Scientist: The target is a Pseudomonadota plasmid stabilization system protein.

Target sequence: MPRIIITEGATQGLERCRLFLAEKSPLAAARAARAIAQQFELLETEPEIGRPWEEFPQLRELLIPFGDSGFVALYRYEPNDNALYVLAFRHQKEAGY

Starting minibinder: QPPLQSLEEILKIAEDVLNGRNPRLYDFREVMFMIFGSPDFFADDGDDDDDFTEEEWDEFFAR

Folding the sequences together gives this model.
Amino acid sequence: MPRIIITEGATQGLERCRLFLAEKSPLAAARAARAIAQQFELLETEPEIGRPWEEFPQLRELLIPFGDSGFVALYRYEPNDNALYVLAFRHQKEAGY
Amino acid sequence: QPPLQSLEEILKIAEDVLNGRNPRLYDFREVMFMIFGSPDFFADDGDDDDDFTEEEWDEFFAR
Repeated sequence: MPRIIITEGATQGLERCRLFLAEKSPLAAARAARAIAQQFELLETEPEIGRPWEEFPQLRELLIPFGDSGFVALYRYEPNDNALYVLAFRHQKEAGY
Repeated sequence: QPPLQSLEEILKIAEDVLNGRNPRLYDFREVMFMIFGSPDFFADDGDDDDDFTEEEWDEFFAR
């Protein structure tokens, strides 16, 4: 099972989302954290579940459902390293990573 | 304007990670703990109505 490794870019995205959620509701932030962690755990067993980008299929996007919307994690699975690198993280409503 | 050209930045980050140039790589459990706190934070089976509306998300990210 690959290690799920969070890059600095993805950490910044997670913190941005945490700040928004915690401002509205600490409970909502807690529930989001659970949903996100469960999906990262799924990547340990199903690292290819994310949708590959058409022109850069080494990159995949994992949709993380949450309420009426969700988050998106951009990652690269590298079997040679036995690792999966989460490169960026955002909410679906953000313009980009 | 927010950078819409993050594709090149994302590809550069991926290359740097594969070449070992990013020493701040953490396991996701450590990152989730640093950002959100204790991993025990939600066995709570509380009300599902906590979710944000689409308008609330739009207002936050339009800033």

All structures and binding effects are predictions from scoring modelled interfaces, not measurements.

What happens with binder replacements R to S at position 24, F to A at 41 and F to I at 42?

Colleague: Predicted affinity holds steady. Binder position 41 loses target A33, 24 stops grazing target I6, and 42 shifts from target R34 to A30. Only improvements are carried forward, so the start remains the best design so far.

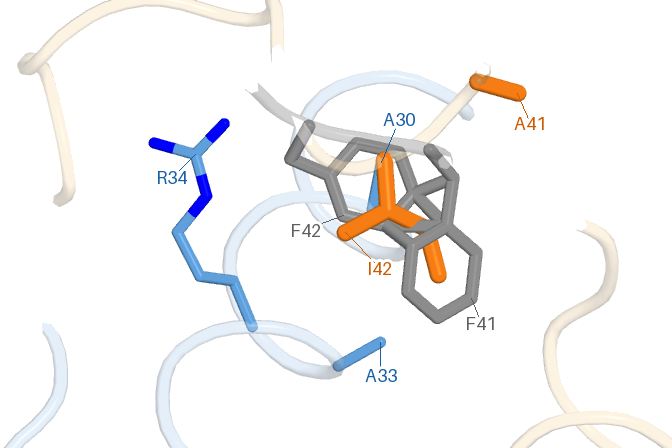
F to I at 42 and F to A at 41 (old gray, new orange), with target A30, A33 and R34 (blue). Each close-up shows one of several predicted models, with close polar atoms joined by dashes; some don't hold up in repeat predictions, and the text doesn't count them.

Scientist: And L to Y at position 11, F to M at 41 and D to P at 50?

Colleague: The score hardly moves. Binder Y11 covers target F56 as leucine does, M41 loses target A33, and P50 only brushes target R31.

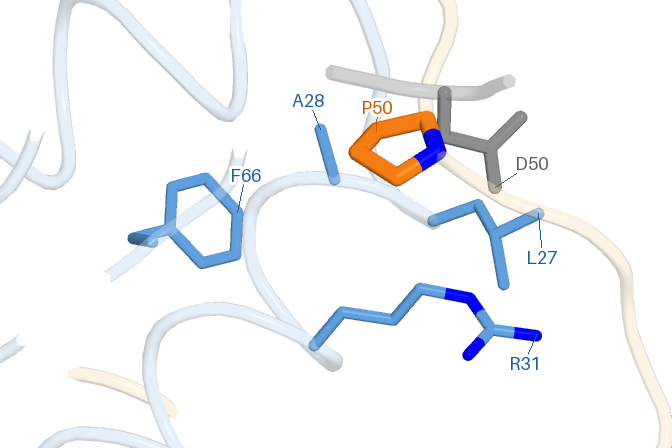
D to P at 50, with target R31 and F66.

Scientist: What about L to P at position 7, F to V at 52 and E to D at 56?

Colleague: It is a comparable predicted binder. The smaller side chains at 7 and 52 give up target W53, L21, K24 and A28. Binder D56 gains a salt bridge to target K24, perhaps compensating.

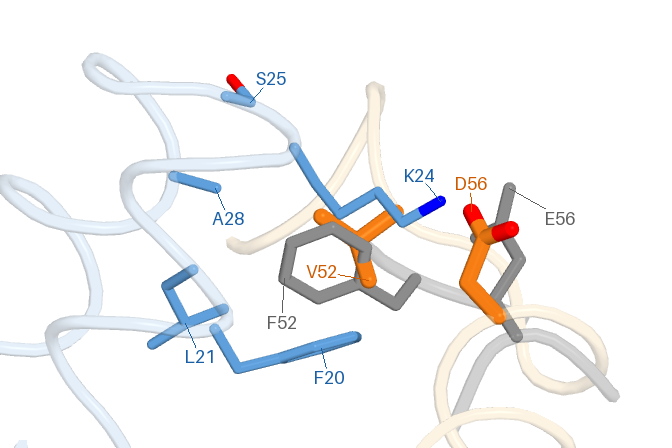
F to V at 52 and E to D at 56, with target F20, L21 and K24.

Scientist: And E to D at position 56 alone?

Colleague: Predicted affinity stays level. The shorter acid stops grazing target F20, and binder E59 pairs with target K24.

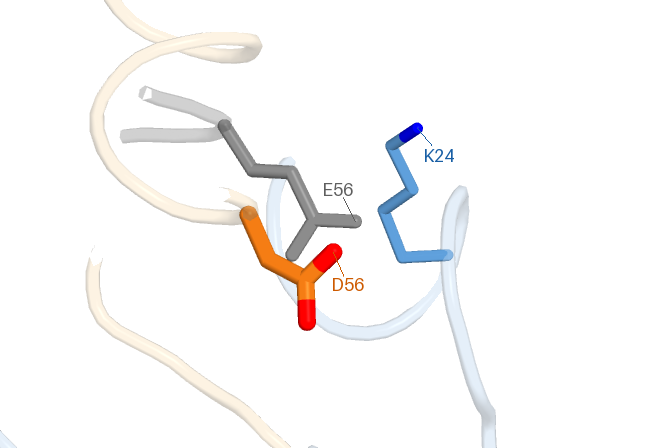
E to D at 56, with target K24.

Scientist: How do F to H at position 42, D to Y at 48 and R to H at 63 fare?

Colleague: About equally by the score. Packing between 42 and target R34 disappears, as does the salt bridge from 48 to target R31, while 63 stays free. New contacts near the binder's N-terminus may offset this.

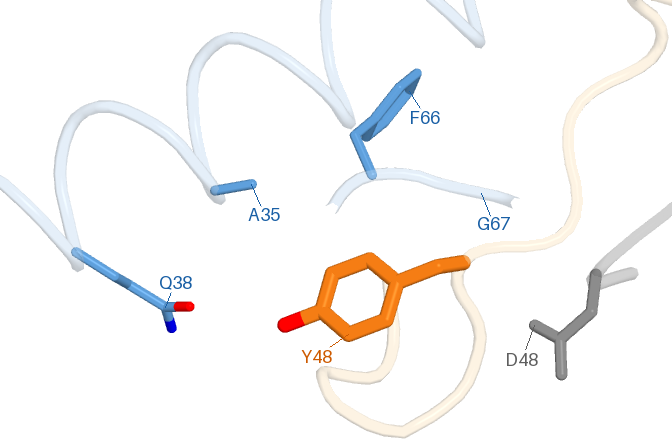
D to Y at 48, with target A35 and Q38.

Scientist: What of F to W at position 28, F to Q at 42 and D to W at 58?

Colleague: Predicted affinity is similar. Binder W28 keeps the backbone hydrogen bond to target I4 and adds a hydrogen bond to target E44, but 42 leaves target R34 and 58 loses its salt bridge to target K93.

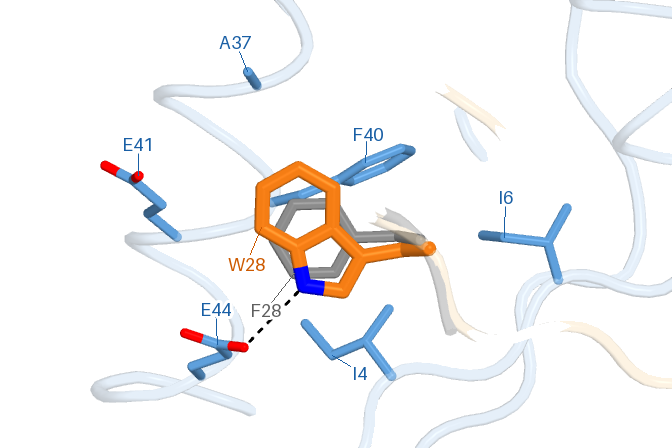
F to W at 28, with target I4, F40 and E44.

Scientist: And F to W at position 41?

Colleague: It is an equivalent predicted binder. The larger ring loses target A33, suggesting that this contact contributes little.

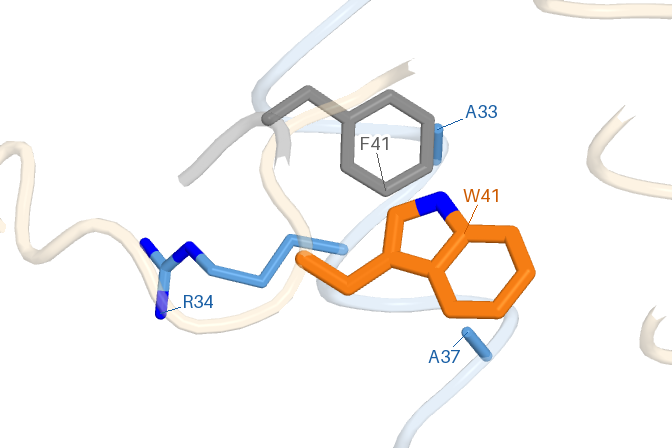
F to W at 41, with target A33, R34 and A37.

Scientist: What about F to W at position 36?

Colleague: The score is essentially unchanged. Tryptophan retains target R18 and A33, adds target L14 and I36, and hydrogen-bonds to target A29's backbone. The contacts don't explain why this earns nothing.

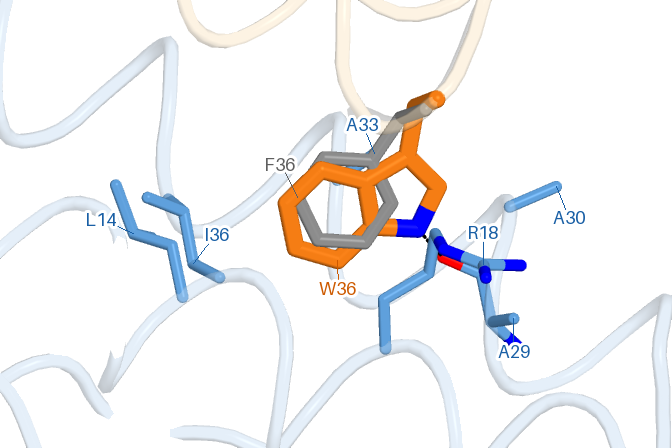
F to W at 36, with target L14, R18 and A29.

Scientist: And S to W at position 6, I to E at 35 and F to W at 60?

Colleague: Predicted affinity is flat, so the start still stands. Binder E35 leaves target T11 and L14 and sits beside the like-charged target E15. Added packing, of binder W6 against target Y97 and W60 against target E23, may balance that.

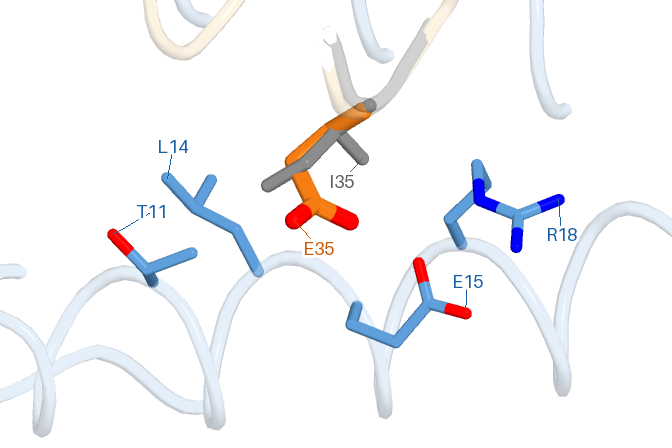
I to E at 35, with target L14, E15 and R18.

Scientist: What do A to D at position 14, F to A at 28 and D to A at 48 do?

Colleague: Predicted affinity rises, making this the best design so far. Binder D14 keeps target L87 and adds a salt bridge to target R76, a plausible but unisolated cause. Binder A28 sheds target F40, E41 and E44 yet keeps its backbone bond to target I4. Position 48 trades its salt bridge with target R31 for packing.

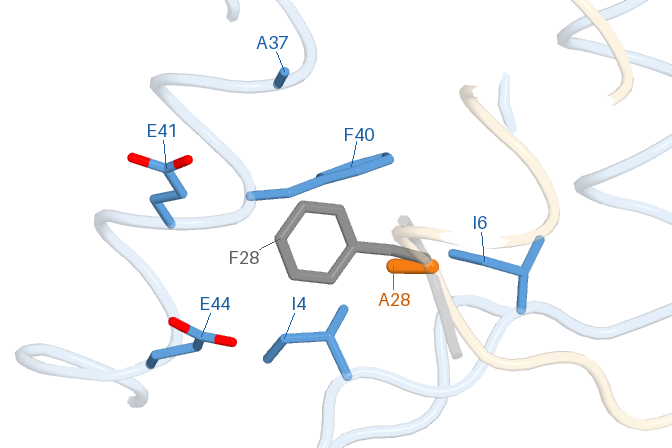
F to A at 28, with target I4, I6 and F40.

Scientist: From there, L to K at position 4?

Colleague: It is a better predicted binder, and is kept. Leucine merely rests against target R16 and E94 through G96. Lysine forms a salt bridge with target E94 and a hydrogen bond to target G96's backbone, apparently outweighing repulsion from target R16.

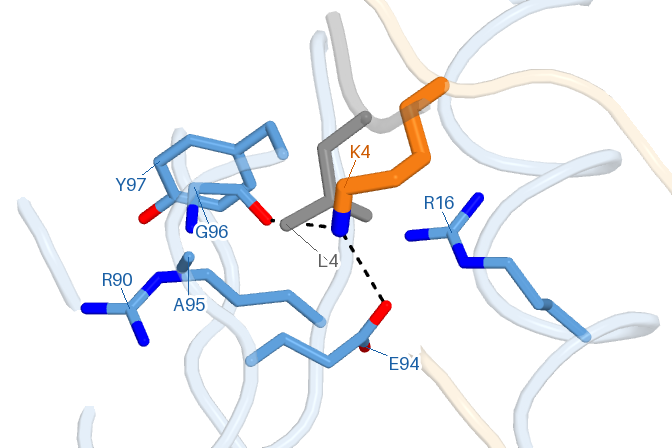
L to K at 4, with target R16, E94 and G96.

Scientist: Next, I to T at position 13, E to D at 56 and F to A at 61?

Colleague: That is superior by the score, and all are retained. Position 13 still touches target T7, and binder D56 pairs with target K24. Binder A61 vacates target R16 and H91, which binder F60 now reaches, so removing one ring may make room for its neighbour. D56 alone is neutral in round 4, and credit remains unclear.

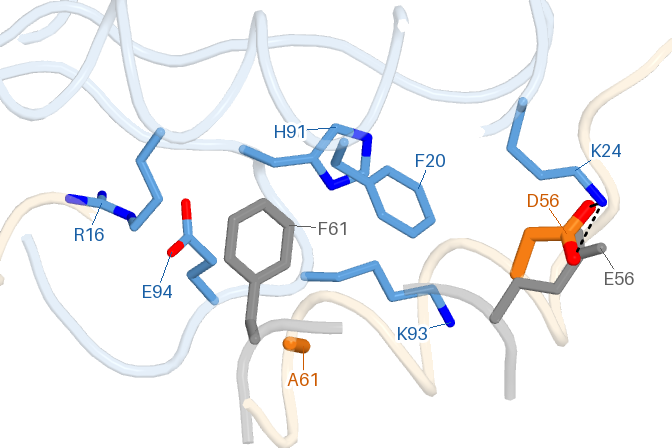
F to A at 61 and E to D at 56, with target K24, H91 and E94.

Scientist: And D to A at position 44?

Colleague: Predicted affinity barely shifts, so aspartate stays. Only a glancing contact with target R34 disappears.

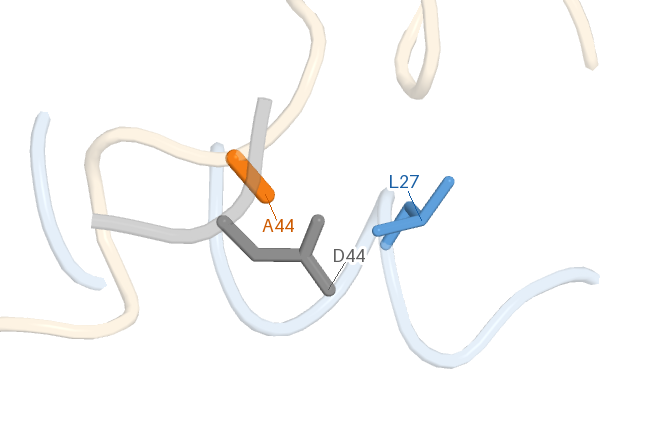
D to A at 44, with target L27.

Scientist: What about K to L at position 4, D to N at 14 and F to Y at 41?

Colleague: Predicted affinity falls sharply, and the replacements are dropped. Neutral side chains at 4 and 14 lose the salt bridges to target E94 and R76, and binder P2 leaves the target. Position 41 hardly engages either way, so the lost charges are the likelier cause.

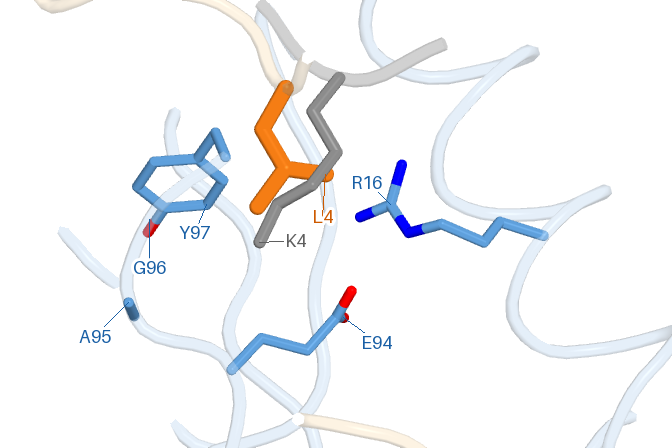
K to L at 4, with target E94, G96 and Y97.

Scientist: And D to P at position 45?

Colleague: Predicted affinity rises, and proline stays. Where aspartate only skims target R31, proline nestles against target R34 and A35. Its rigid ring may steady the binder's loop along that helix.

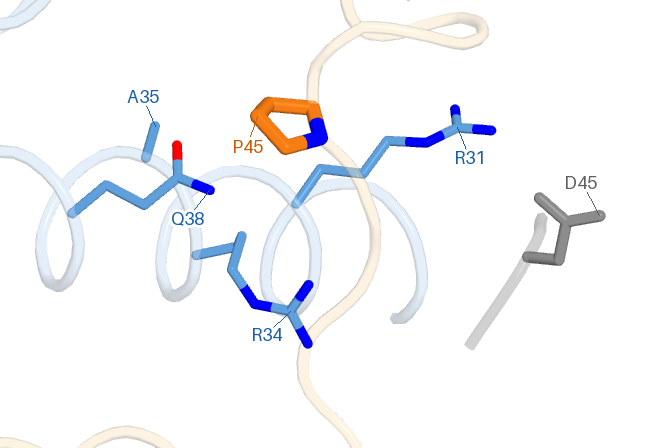
D to P at 45, with target R31, R34 and A35.

Scientist: How about D to E at position 27 and D to N at 49?

Colleague: This is a better predicted binder and becomes the best design so far. Position 27 goes from brushing target I4 and I5 to a salt bridge with target R3, probably through longer reach. Position 49 shifts its hydrogen bonding from target G67 to D68, an acid that should suit a neutral amide. Either replacement could be responsible.

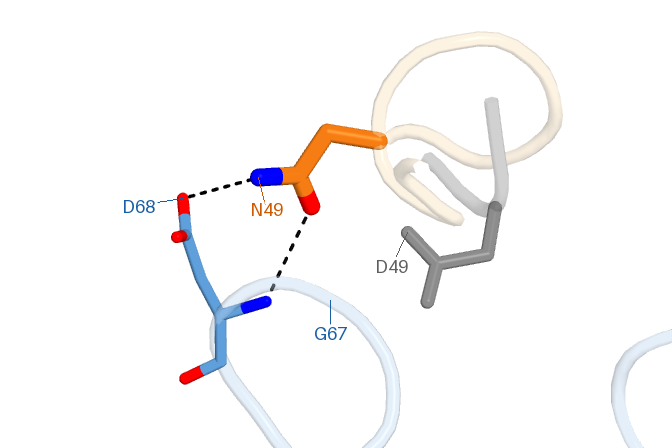
D to N at 49, with target G67 and D68.

Scientist: And P to T at position 39, P to Y at 45 and E to I at 59?

Colleague: That is far inferior by the score, and is discarded. Binder T39 gains target A33, but Y45 loses proline's packing against target R34 and A35, and binder F42 loses its hydrogen bond to target R34. Position 59 stops grazing target F20. Removing both prolines may loosen the loop.

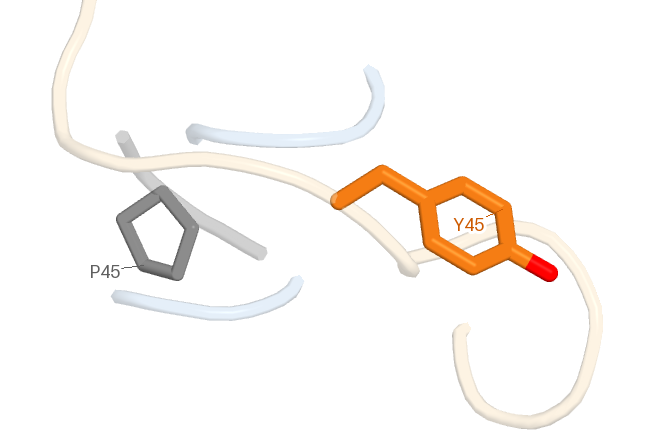
P to Y at 45, with no target residue near enough to draw.

Scientist: What does I to V at position 35 do?

Colleague: It gives a much poorer predicted binder, so isoleucine stays. Valine loses target T11, while binder F42 and A43 lose backbone hydrogen bonds to target R34 and A30. The T11 contact also disappears in rounds 8 and 9 without net cost, so disturbance of the loop may matter more.

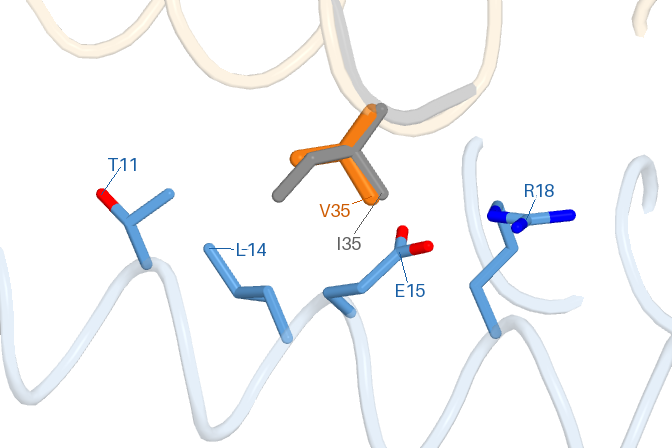
I to V at 35, with target T11, L14 and R18.

Scientist: Which design is best overall?

Colleague: The one from round 16, a far better predicted binder than the start: QPPKQSLEEILKTDEDVLNGRNPRLYEAREVMFMIFGSPDFFADPGDANDDFTEEDWDEFAAR

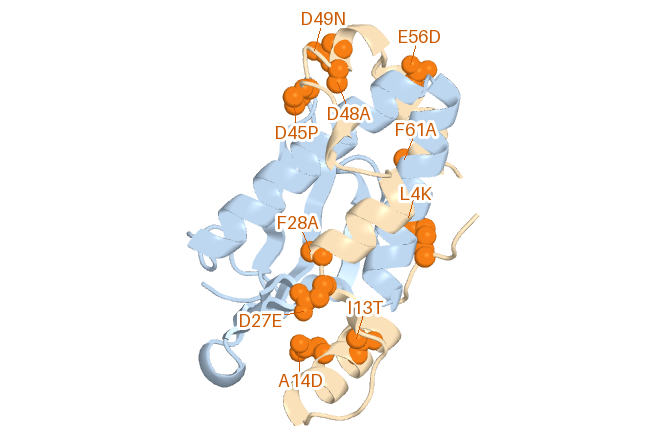
The final complex, with target pale blue, binder pale orange and changed side chains as orange spheres.

Scientist: What does this target want from a binder?

Colleague: The predictions favor hydrophobic packing supported by complementary charges. Binder I10 lies against target L74 and L87, M32, I35 and F36 against the target's helices, and F52, W57 and F60 around target F20, though several of these are never varied. Binder Y26 and A28 pair by backbone with target I6 and I4.

They favor a binder with lysine at 4 for target E94 and proline at 45. Support is less direct for acids at 14, 27 and 56, facing target R76, R3 and K24, an amide at 49 and small side chains at 28 and 61. They disfavor valine at 35 and the combinations that neutralize 4 and 14 or remove the prolines at 39 and 45. Larger aromatic rings alone bring no predicted gain.